The target is a nucleotidyltransferase domain-containing protein from Pyrobaculum.

Target sequence: MAIADALRSINWGRWDVEYVVLFGSAARGGAYEDVDLAVYFAGEPDLAAVAEIADAASKATGNPHVDVVVLNWDVPCALMEEIYTKGVLIYAKSRERYIDDLAKRLAICWDFEISYRKLHLLETALRAVKSRWQS

Starting nanobody, numbered sequentially along the chain: QVQLQESGGGLVQAGGSLRLSCAASGTGFVNYIYGWYRQAPGKQREWVAGITPGSPPSYADFVKGRFTISRDNAKNTVFLQMNSLKPEDTAVYYCNRSAYYRLRLTGPWGKGTQVTVSS

Co-folded model of the target and the binder:
Amino acid sequence: MAIADALRSINWGRWDVEYVVLFGSAARGGAYEDVDLAVYFAGEPDLAAVAEIADAASKATGNPHVDVVVLNWDVPCALMEEIYTKGVLIYAKSRERYIDDLAKRLAICWDFEISYRKLHLLETALRAVKSRWQS
Amino acid sequence: QVQLQESGGGLVQAGGSLRLSCAASGTGFVNYIYGWYRQAPGKQREWVAGITPGSPPSYADFVKGRFTISRDNAKNTVFLQMNSLKPEDTAVYYCNRSAYYRLRLTGPWGKGTQVTVSS
Repeated sequence: MAIADALRSINWGRWDVEYVVLFGSAARGGAYEDVDLAVYFAGEPDLAAVAEIADAASKATGNPHVDVVVLNWDVPCALMEEIYTKGVLIYAKSRERYIDDLAKRLAICWDFEISYRKLHLLETALRAVKSRWQS
Repeated sequence: QVQLQESGGGLVQAGGSLRLSCAASGTGFVNYIYGWYRQAPGKQREWVAGITPGSPPSYADFVKGRFTISRDNAKNTVFLQMNSLKPEDTAVYYCNRSAYYRLRLTGPWGKGTQVTVSS
């Protein structure tokens, strides 16, 4: 909770990002060594922007151990599933865009399994995301 | 089992040039993001330049136009060409790598290579 609040205090508008997700052990609320962020850029990602984001997150959280996953790039499905199904949304320019991306990207990852579970898994993920945004 | 070995540092006068090398062992050389970082005494380690498998290199503002990162896939080596060196470029330079989809600052870090720029 405190780490997510610190990350939300960053002026994310400095970069052309669509959304930012905290994931990994820090998102699960236990002991952690690393701050794991996933970022989706509106345009072509630039490593300089990624490095600036990592520095800003390090300063905001007081933790020098920051990882940044660039969701625009070819992220392994297992990691993408963790990010979208277990992550904590920190920033979104549009919550609708974030939800649409979650559904599309998870559907692509699950497309290799011919099963009735594909639709069920998507419905479960969407329900979990929506419940995290209820007030 | 993959190791990164930095080399090419030394003492040079301001305005001079050096070329740093980062030799990678192991498989999968082309599937990583490589970055150069530096740390001066009493300062935090800072990102200098990065290169991905498929896109143009990126640079920190303080080195733009002076430094060039490149990779030689046949030699499993990443280079940092440093031109127009300034005394403020004095630092230990480290290379690091991460999976092609992330920037990872958690190490492990090698010994680095010392660059000293005299005025």

All structures, and all judgments of whether a substitution raised, lowered or preserved binding, were computed rather than measured.

## Design 1: Tyr100Ala and Arg102Gln

For the Tyr100Ala and Arg102Gln variant, predicted affinity rose sharply relative to the start, making it the running best. In the binder's CDR3, Tyr100 had packed against target Asp74 and hydrogen-bonded to its backbone. Ala100 only grazed target Trp73, while binder Tyr101 took up the packing against Asp74. Gln102 lay against target Val69, as arginine had. Shedding either the ring or a charge beside a nonpolar residue may have helped.

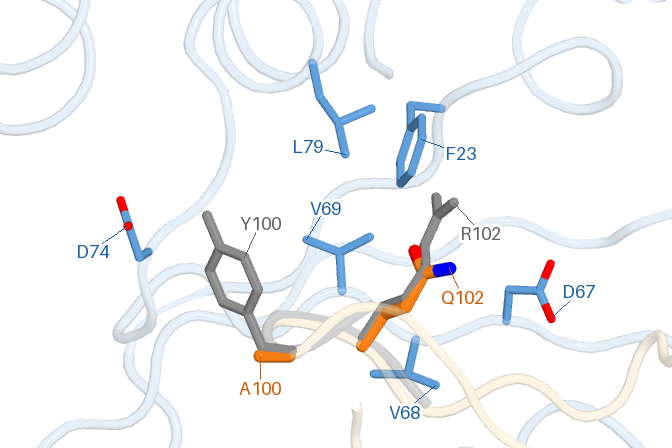
Tyr100Ala and Arg102Gln near target Val69 and Asp74, with old side chains gray, new ones orange and target residues blue. Throughout, dashed lines are the polar contacts of just the one model drawn; the description keeps to bonds found in a majority of the models.

## Design 2: Leu103Val and Arg104Tyr

The takeaway for Leu103Val with Arg104Tyr was that predicted binding deteriorated badly. Binder Val103 kept the backbone hydrogen bond with target Val68 and still touched Val50, but no longer Ala51. Binder Tyr104 rested against target Asp67 without arginine's salt bridge. The cost could not be assigned to either substitution, and neither was kept.

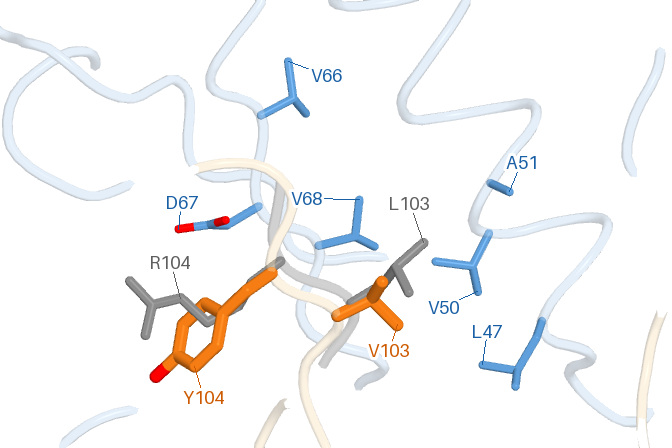
Leu103Val and Arg104Tyr with target Val50, Ala51, Asp67 and Val68.

## Design 3: Gly50Asp and Ser58Asn

Under Gly50Asp and Ser58Asn, computed affinity moved steeply downward, and the pair was dropped. In CDR2, Gly50 had brushed target Leu47, and Ser58 had hydrogen-bonded to target Asp46. The variant could not be placed reliably, so its contacts were unknown, though a carboxylate would plausibly sit poorly near a leucine and another acid.

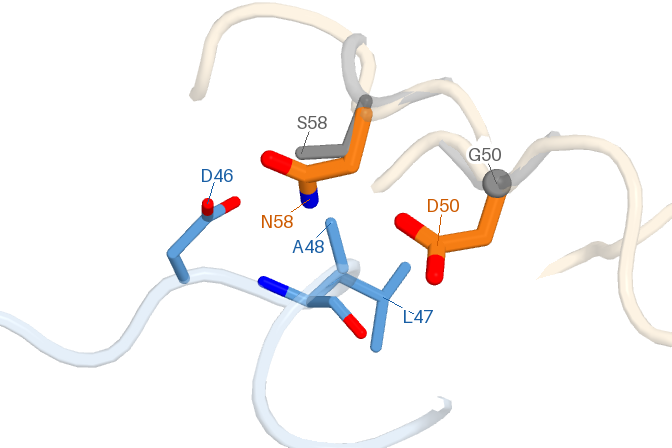
Gly50Asp and Ser58Asn, laid onto the earlier design's pose, beside target Asp46, Leu47 and Ala48.

## Design 4: Ile33Phe and Ala100Tyr

When Ile33Phe and Ala100Tyr were applied, binding was predicted to weaken greatly. In CDR1, Ile33 had touched both Leu47 and Trp73 of the target, whereas phenylalanine reached only Leu47. The restored Tyr100 regained its contacts with target Asp74, while binder Arg104 lost its salt bridge to target Asp67. Design 1 remained the running best.

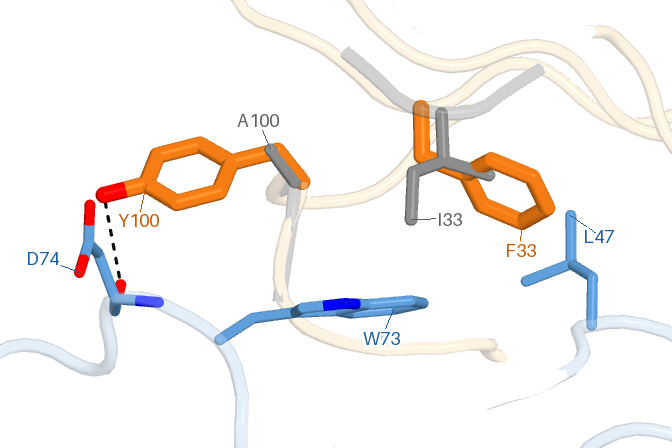
Ile33Phe and Ala100Tyr with target Leu47, Trp73 and Asp74.

## Design 5: Thr52Met and Leu105Val

Edited by Thr52Met and Leu105Val, the binder was expected to bind about as strongly, and neither was adopted. Met52 in CDR2 kept threonine's contact with target Leu47 and added Trp73. In CDR3, the shorter Val105 still touched target Val66, but lost leucine's backbone hydrogen bond with it and the packing against target Ala54. A gain and a loss may have cancelled.

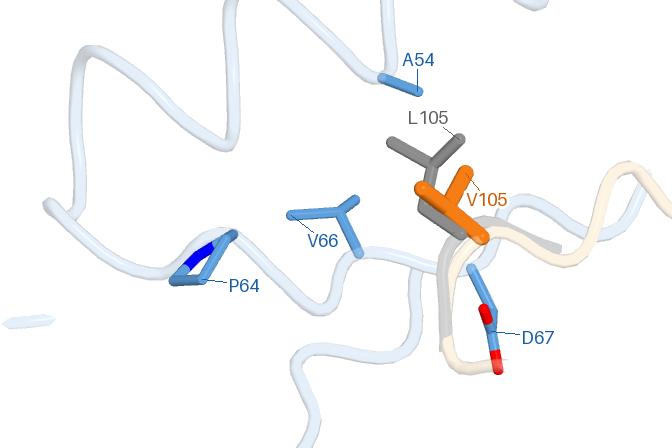
Leu105Val with target Ala54, Val66 and Asp67.

## Design 6: Ser58Lys

For the Ser58Lys variant, predicted affinity fell relative to the running best, so serine stayed. Its hydrogen bond to target Asp46 gave way to a salt bridge, and the lysine lay along target Asp46 and Leu47. The ion pair perhaps failed to repay the cost of desolvating and ordering a long side chain.

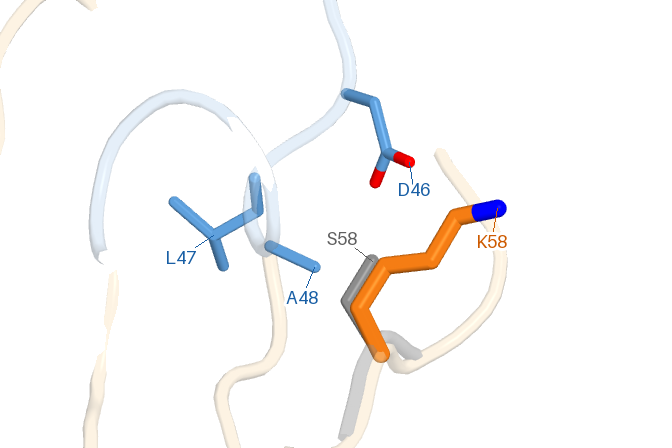
Ser58Lys beside target Asp46, Leu47 and Ala48.

## Design 7: Tyr59Trp and Tyr101Val

The verdict on Tyr59Trp with Tyr101Val was that modelled binding deteriorated severely, and both were discarded. Binder Tyr59 had only skimmed target Ala48, but Tyr101 had spread across target Asp74, Val75, Pro76 and Leu79 while pairing its backbone with Val70. No dependable binding arrangement emerged. Losing the ring over that largely nonpolar patch was a plausible but unproven cause.

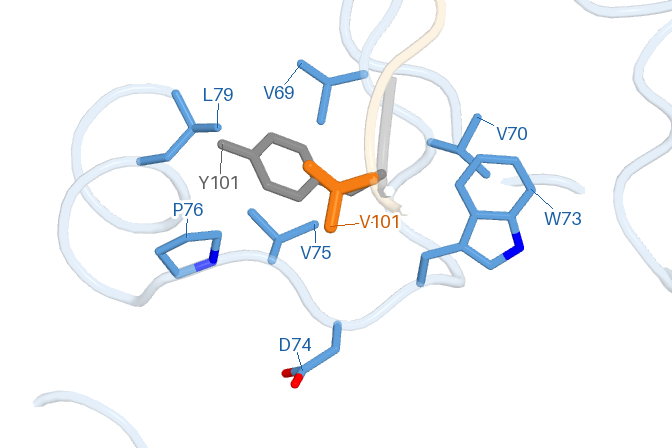
Tyr101Val with target Val70, Val75, Pro76 and Leu79.

## Design 8: Ala100Tyr and Thr106Asn

Under Ala100Tyr and Thr106Asn, predicted affinity moved far downward, and neither was retained. Binder Asn106 preserved threonine's contact with target His65 and hydrogen bond to Asp67, but lost its packing against Asp34 and Asp67. Binder Tyr100 again engaged target Asp74, which binder Tyr101 let go. Both returns to Tyr100 had fared badly, casting suspicion on it, although each came with another substitution.

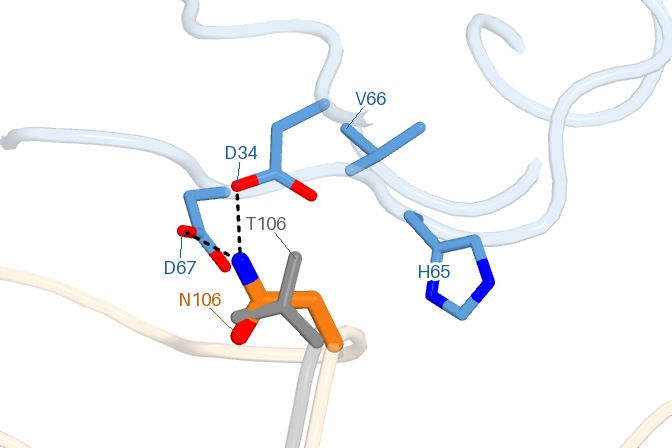
Thr106Asn among target Asp34, His65 and Asp67.

## Design 9: Tyr59Arg and Tyr101Asn

When Tyr59Arg and Tyr101Asn were applied, the interaction was expected to weaken markedly, so Design 1 stood. Binder position 59 still only grazed target Ala48. Asn101 kept the backbone pairing with target Val70, touched Val75 and hydrogen-bonded to the Asp74 backbone, but abandoned Pro76 and Leu79. A new polar bond seemed a poor exchange for the ring's broad packing.

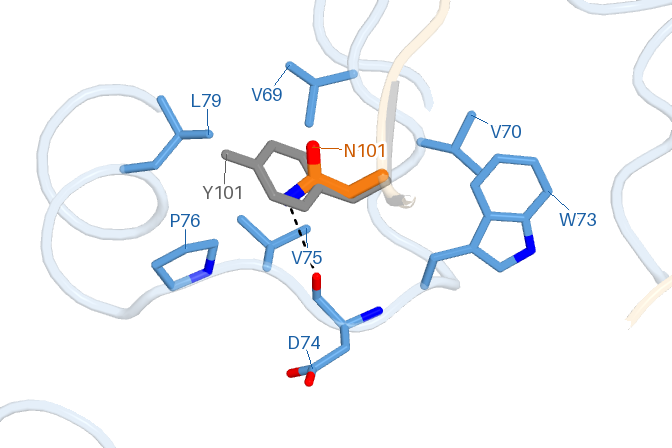
Tyr101Asn with target Asp74, Val75, Pro76 and Leu79.

## Design 10: Arg104Ser

With Arg104Ser, the binder was predicted to bind more strongly, and this became the running best. Arginine's packing and salt bridge with target Asp67 were replaced by a hydrogen bond, and binder Tyr101 slipped away from target Asp74. The contacts alone did not explain the gain. A short hydroxyl side chain may have satisfied the aspartate with less loss of flexibility.

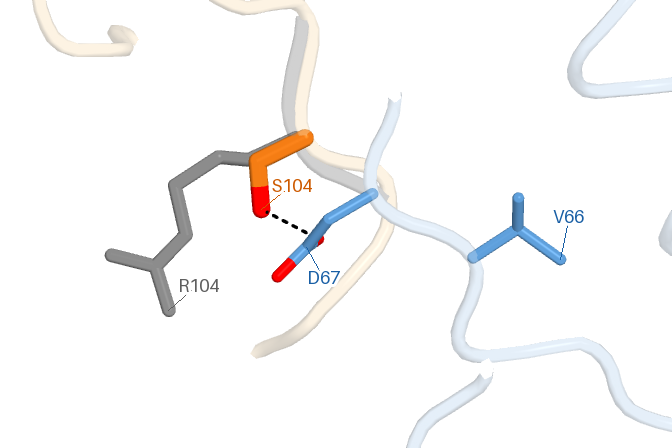
Arg104Ser beside target Val66 and Asp67.

## Design 11: Thr52Ile and Leu103Phe

For the Thr52Ile and Leu103Phe variant, computed affinity fell below the running best. Binder Ile52 settled against target Leu47 and Trp73, where threonine had only brushed Leu47. Binder Phe103 added target Ala54 to leucine's contacts with Leu47, Val50 and Ala51. However, binder Ser58 lost its hydrogen bond to target Asp46, suggesting that the extra bulk disturbed the fit.

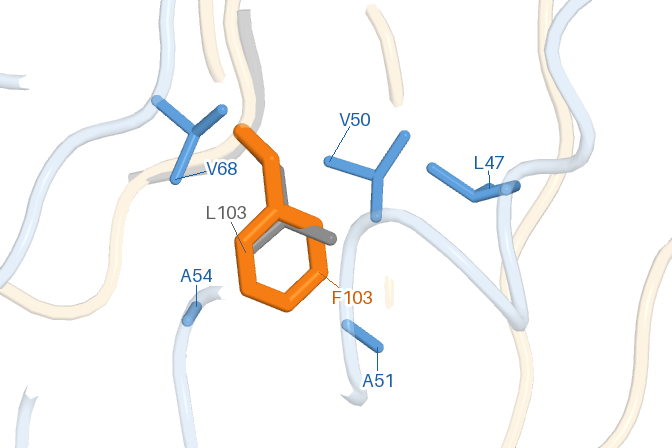
Leu103Phe with target Leu47, Val50, Ala51 and Ala54.

## Design 12: Thr52Trp and Leu103His

The takeaway for Thr52Trp with Leu103His was that predicted binding deteriorated drastically, and both were set aside. There was no trustworthy complex to inspect. Polar histidine may have suited target Leu47, Val50 and Ala51 less well than leucine, or tryptophan may have been too large for threonine's place beside target Leu47.

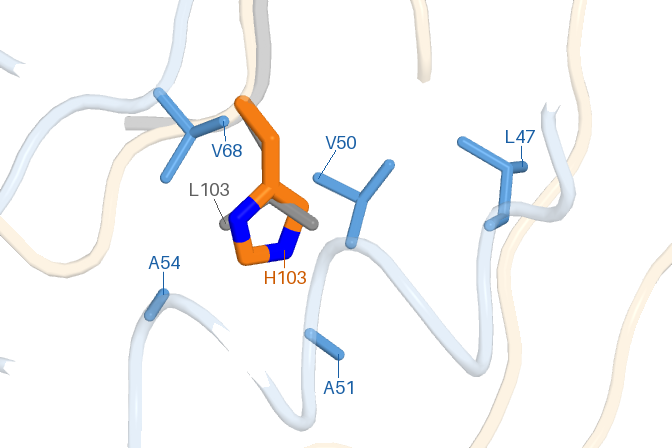
Leu103His with target Leu47, Val50 and Ala51.

## Design 13: Leu103Met

Under Leu103Met, modelled affinity hardly moved, and leucine stayed. Methionine reproduced the packing against target Leu47, Val50 and Ala51 and the backbone bond with Val68. Binder Thr52 gained contact with target Leu47, and binder Ser58 a hydrogen bond to the target's Ala48 backbone, without evident benefit. The site apparently accepted another nonpolar chain of similar size.

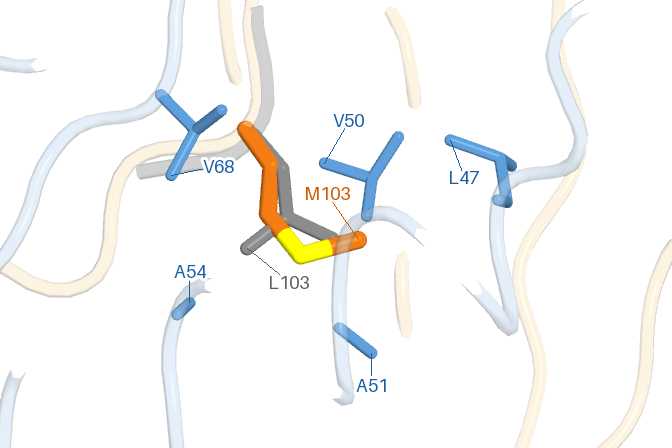
Leu103Met with target Leu47, Val50, Ala51 and Val68.

## Design 14: Gly50Arg

When Gly50Arg was applied, binding was predicted to weaken greatly, and the variant found no reliable placement. Glycine, which was retained, had lain just within reach of target Leu47. This single substitution suggested that the position had little tolerance for a long, charged side chain.

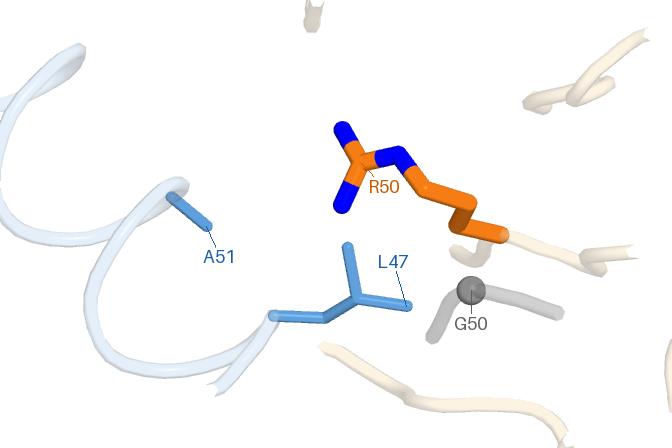
Gly50Arg near target Leu47 and Ala51.

## Design 15: Ile33Ser and Ser104Ala

Edited by Ile33Ser and Ser104Ala, the binder was expected to bind less strongly, so Design 10 stood. Ser33 lost isoleucine's hold on target Leu47 and Trp73, and Ala104 touched target Asp67 without serine's hydrogen bond. Binder Thr52 picked up both nonpolar target residues and binder Ser58 bonded to the target's Ala48 backbone, seemingly without making up the difference.

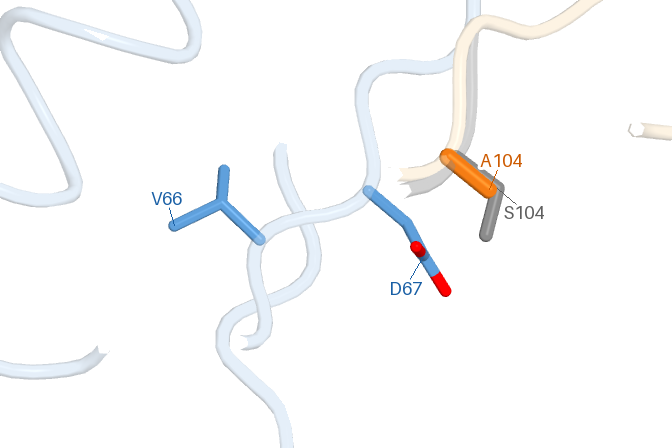
Ser104Ala beside target Val66 and Asp67.

## Design 16: Gly50Leu and Ser58Gly

For the Gly50Leu and Ser58Gly variant, predicted affinity fell, and neither was kept. Binder Leu50 and Thr52 now pressed against target Leu47, but binder Ile33 and Trp47 lost it, as though the new leucine had displaced them. Gly58 gave up serine's hydrogen bond to target Asp46 and most of its contact with Leu47 and Ala48.

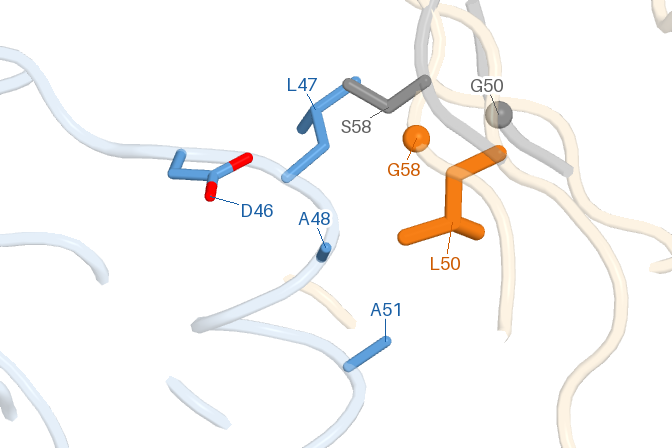
Gly50Leu and Ser58Gly with target Asp46, Leu47 and Ala48.

## Design 17: Val30Glu and Leu103Ile

The verdict on Val30Glu with Leu103Ile was that computed binding improved, and both were carried forward. Position 30 in CDR1 made no lasting target contact before or after. Binder Ile103 kept target Leu47, Val50 and the Val68 backbone bond, but released Ala51. Elsewhere, binder Thr52, Ser58 and Tyr101 gained contacts with target Leu47, the Ala48 backbone and Val69, respectively. The binder may have seated better, but neither substitution could be credited alone.

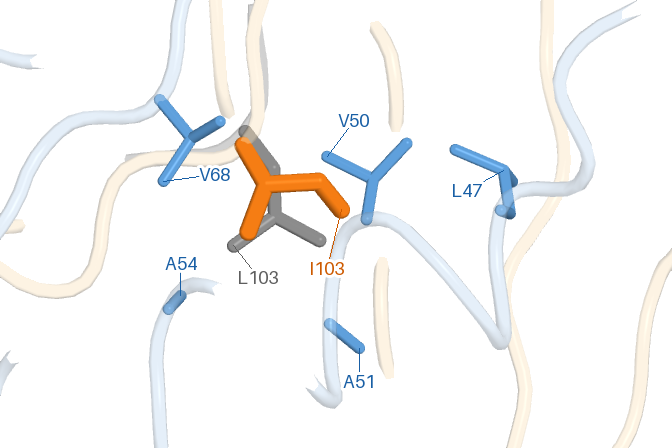
Leu103Ile with target Leu47, Val50, Ala51 and Val68.

## Design 18: Thr52Met and Tyr101Phe

When Thr52Met and Tyr101Phe were applied, binding was predicted to persist essentially unchanged, and neither was adopted. Binder Met52 again reached target Trp73 as well as Leu47. Phe101 matched tyrosine's packing against target Val69, Val75, Pro76 and Leu79 and its backbone bond with Val70, suggesting that the ring mattered more than the hydroxyl.

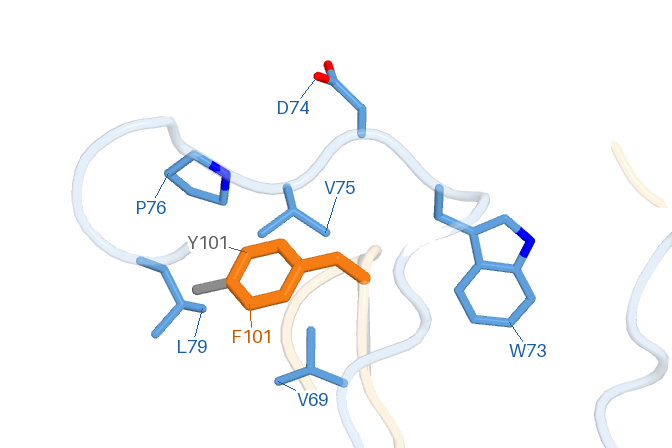
Tyr101Phe with target Val69, Val75, Pro76 and Leu79.

## What the predictions favored

Design 17 was the best overall, with predicted binding far above the start and a confidently modelled interface. It carried Val30Glu, Tyr100Ala, Arg102Gln, Leu103Ile and Arg104Ser.

Final sequence: QVQLQESGGGLVQAGGSLRLSCAASGTGFENYIYGWYRQAPGKQREWVAGITPGSPPSYADFVKGRFTISRDNAKNTVFLQMNSLKPEDTAVYYCNRSAAYQISLTGPWGKGTQVTVSS

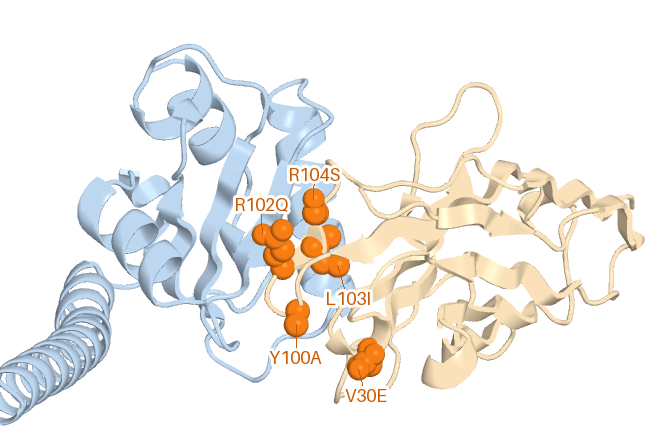
The final complex, with the target pale blue, the binder pale orange and side chains that differ from the start as orange spheres.

The predictions favored a CDR3 whose backbone at positions 101, 103 and 105 paired with target Val70, Val68 and Val66. Its preferred side chains were an aromatic ring at 101, a medium nonpolar chain at 103 and an aliphatic one at 105. Small, polar Ser104 and Thr106 met target Asp67, and Ala100 with Gln102 outranked the larger starting pair.

Around target Leu47, the favored binder offered Ile33, framework Trp47 and Thr52, kept glycine at 50, and used Ser58 to bond to target Asp46. The predictions argued against arginine at 50 or 104 and lysine at 58. Less certainly, because the substitutions came in pairs, they also disfavored other side chains at 50, replacing Ile33, tyrosine at 100, losing the ring at 101, and valine or a ring at 103.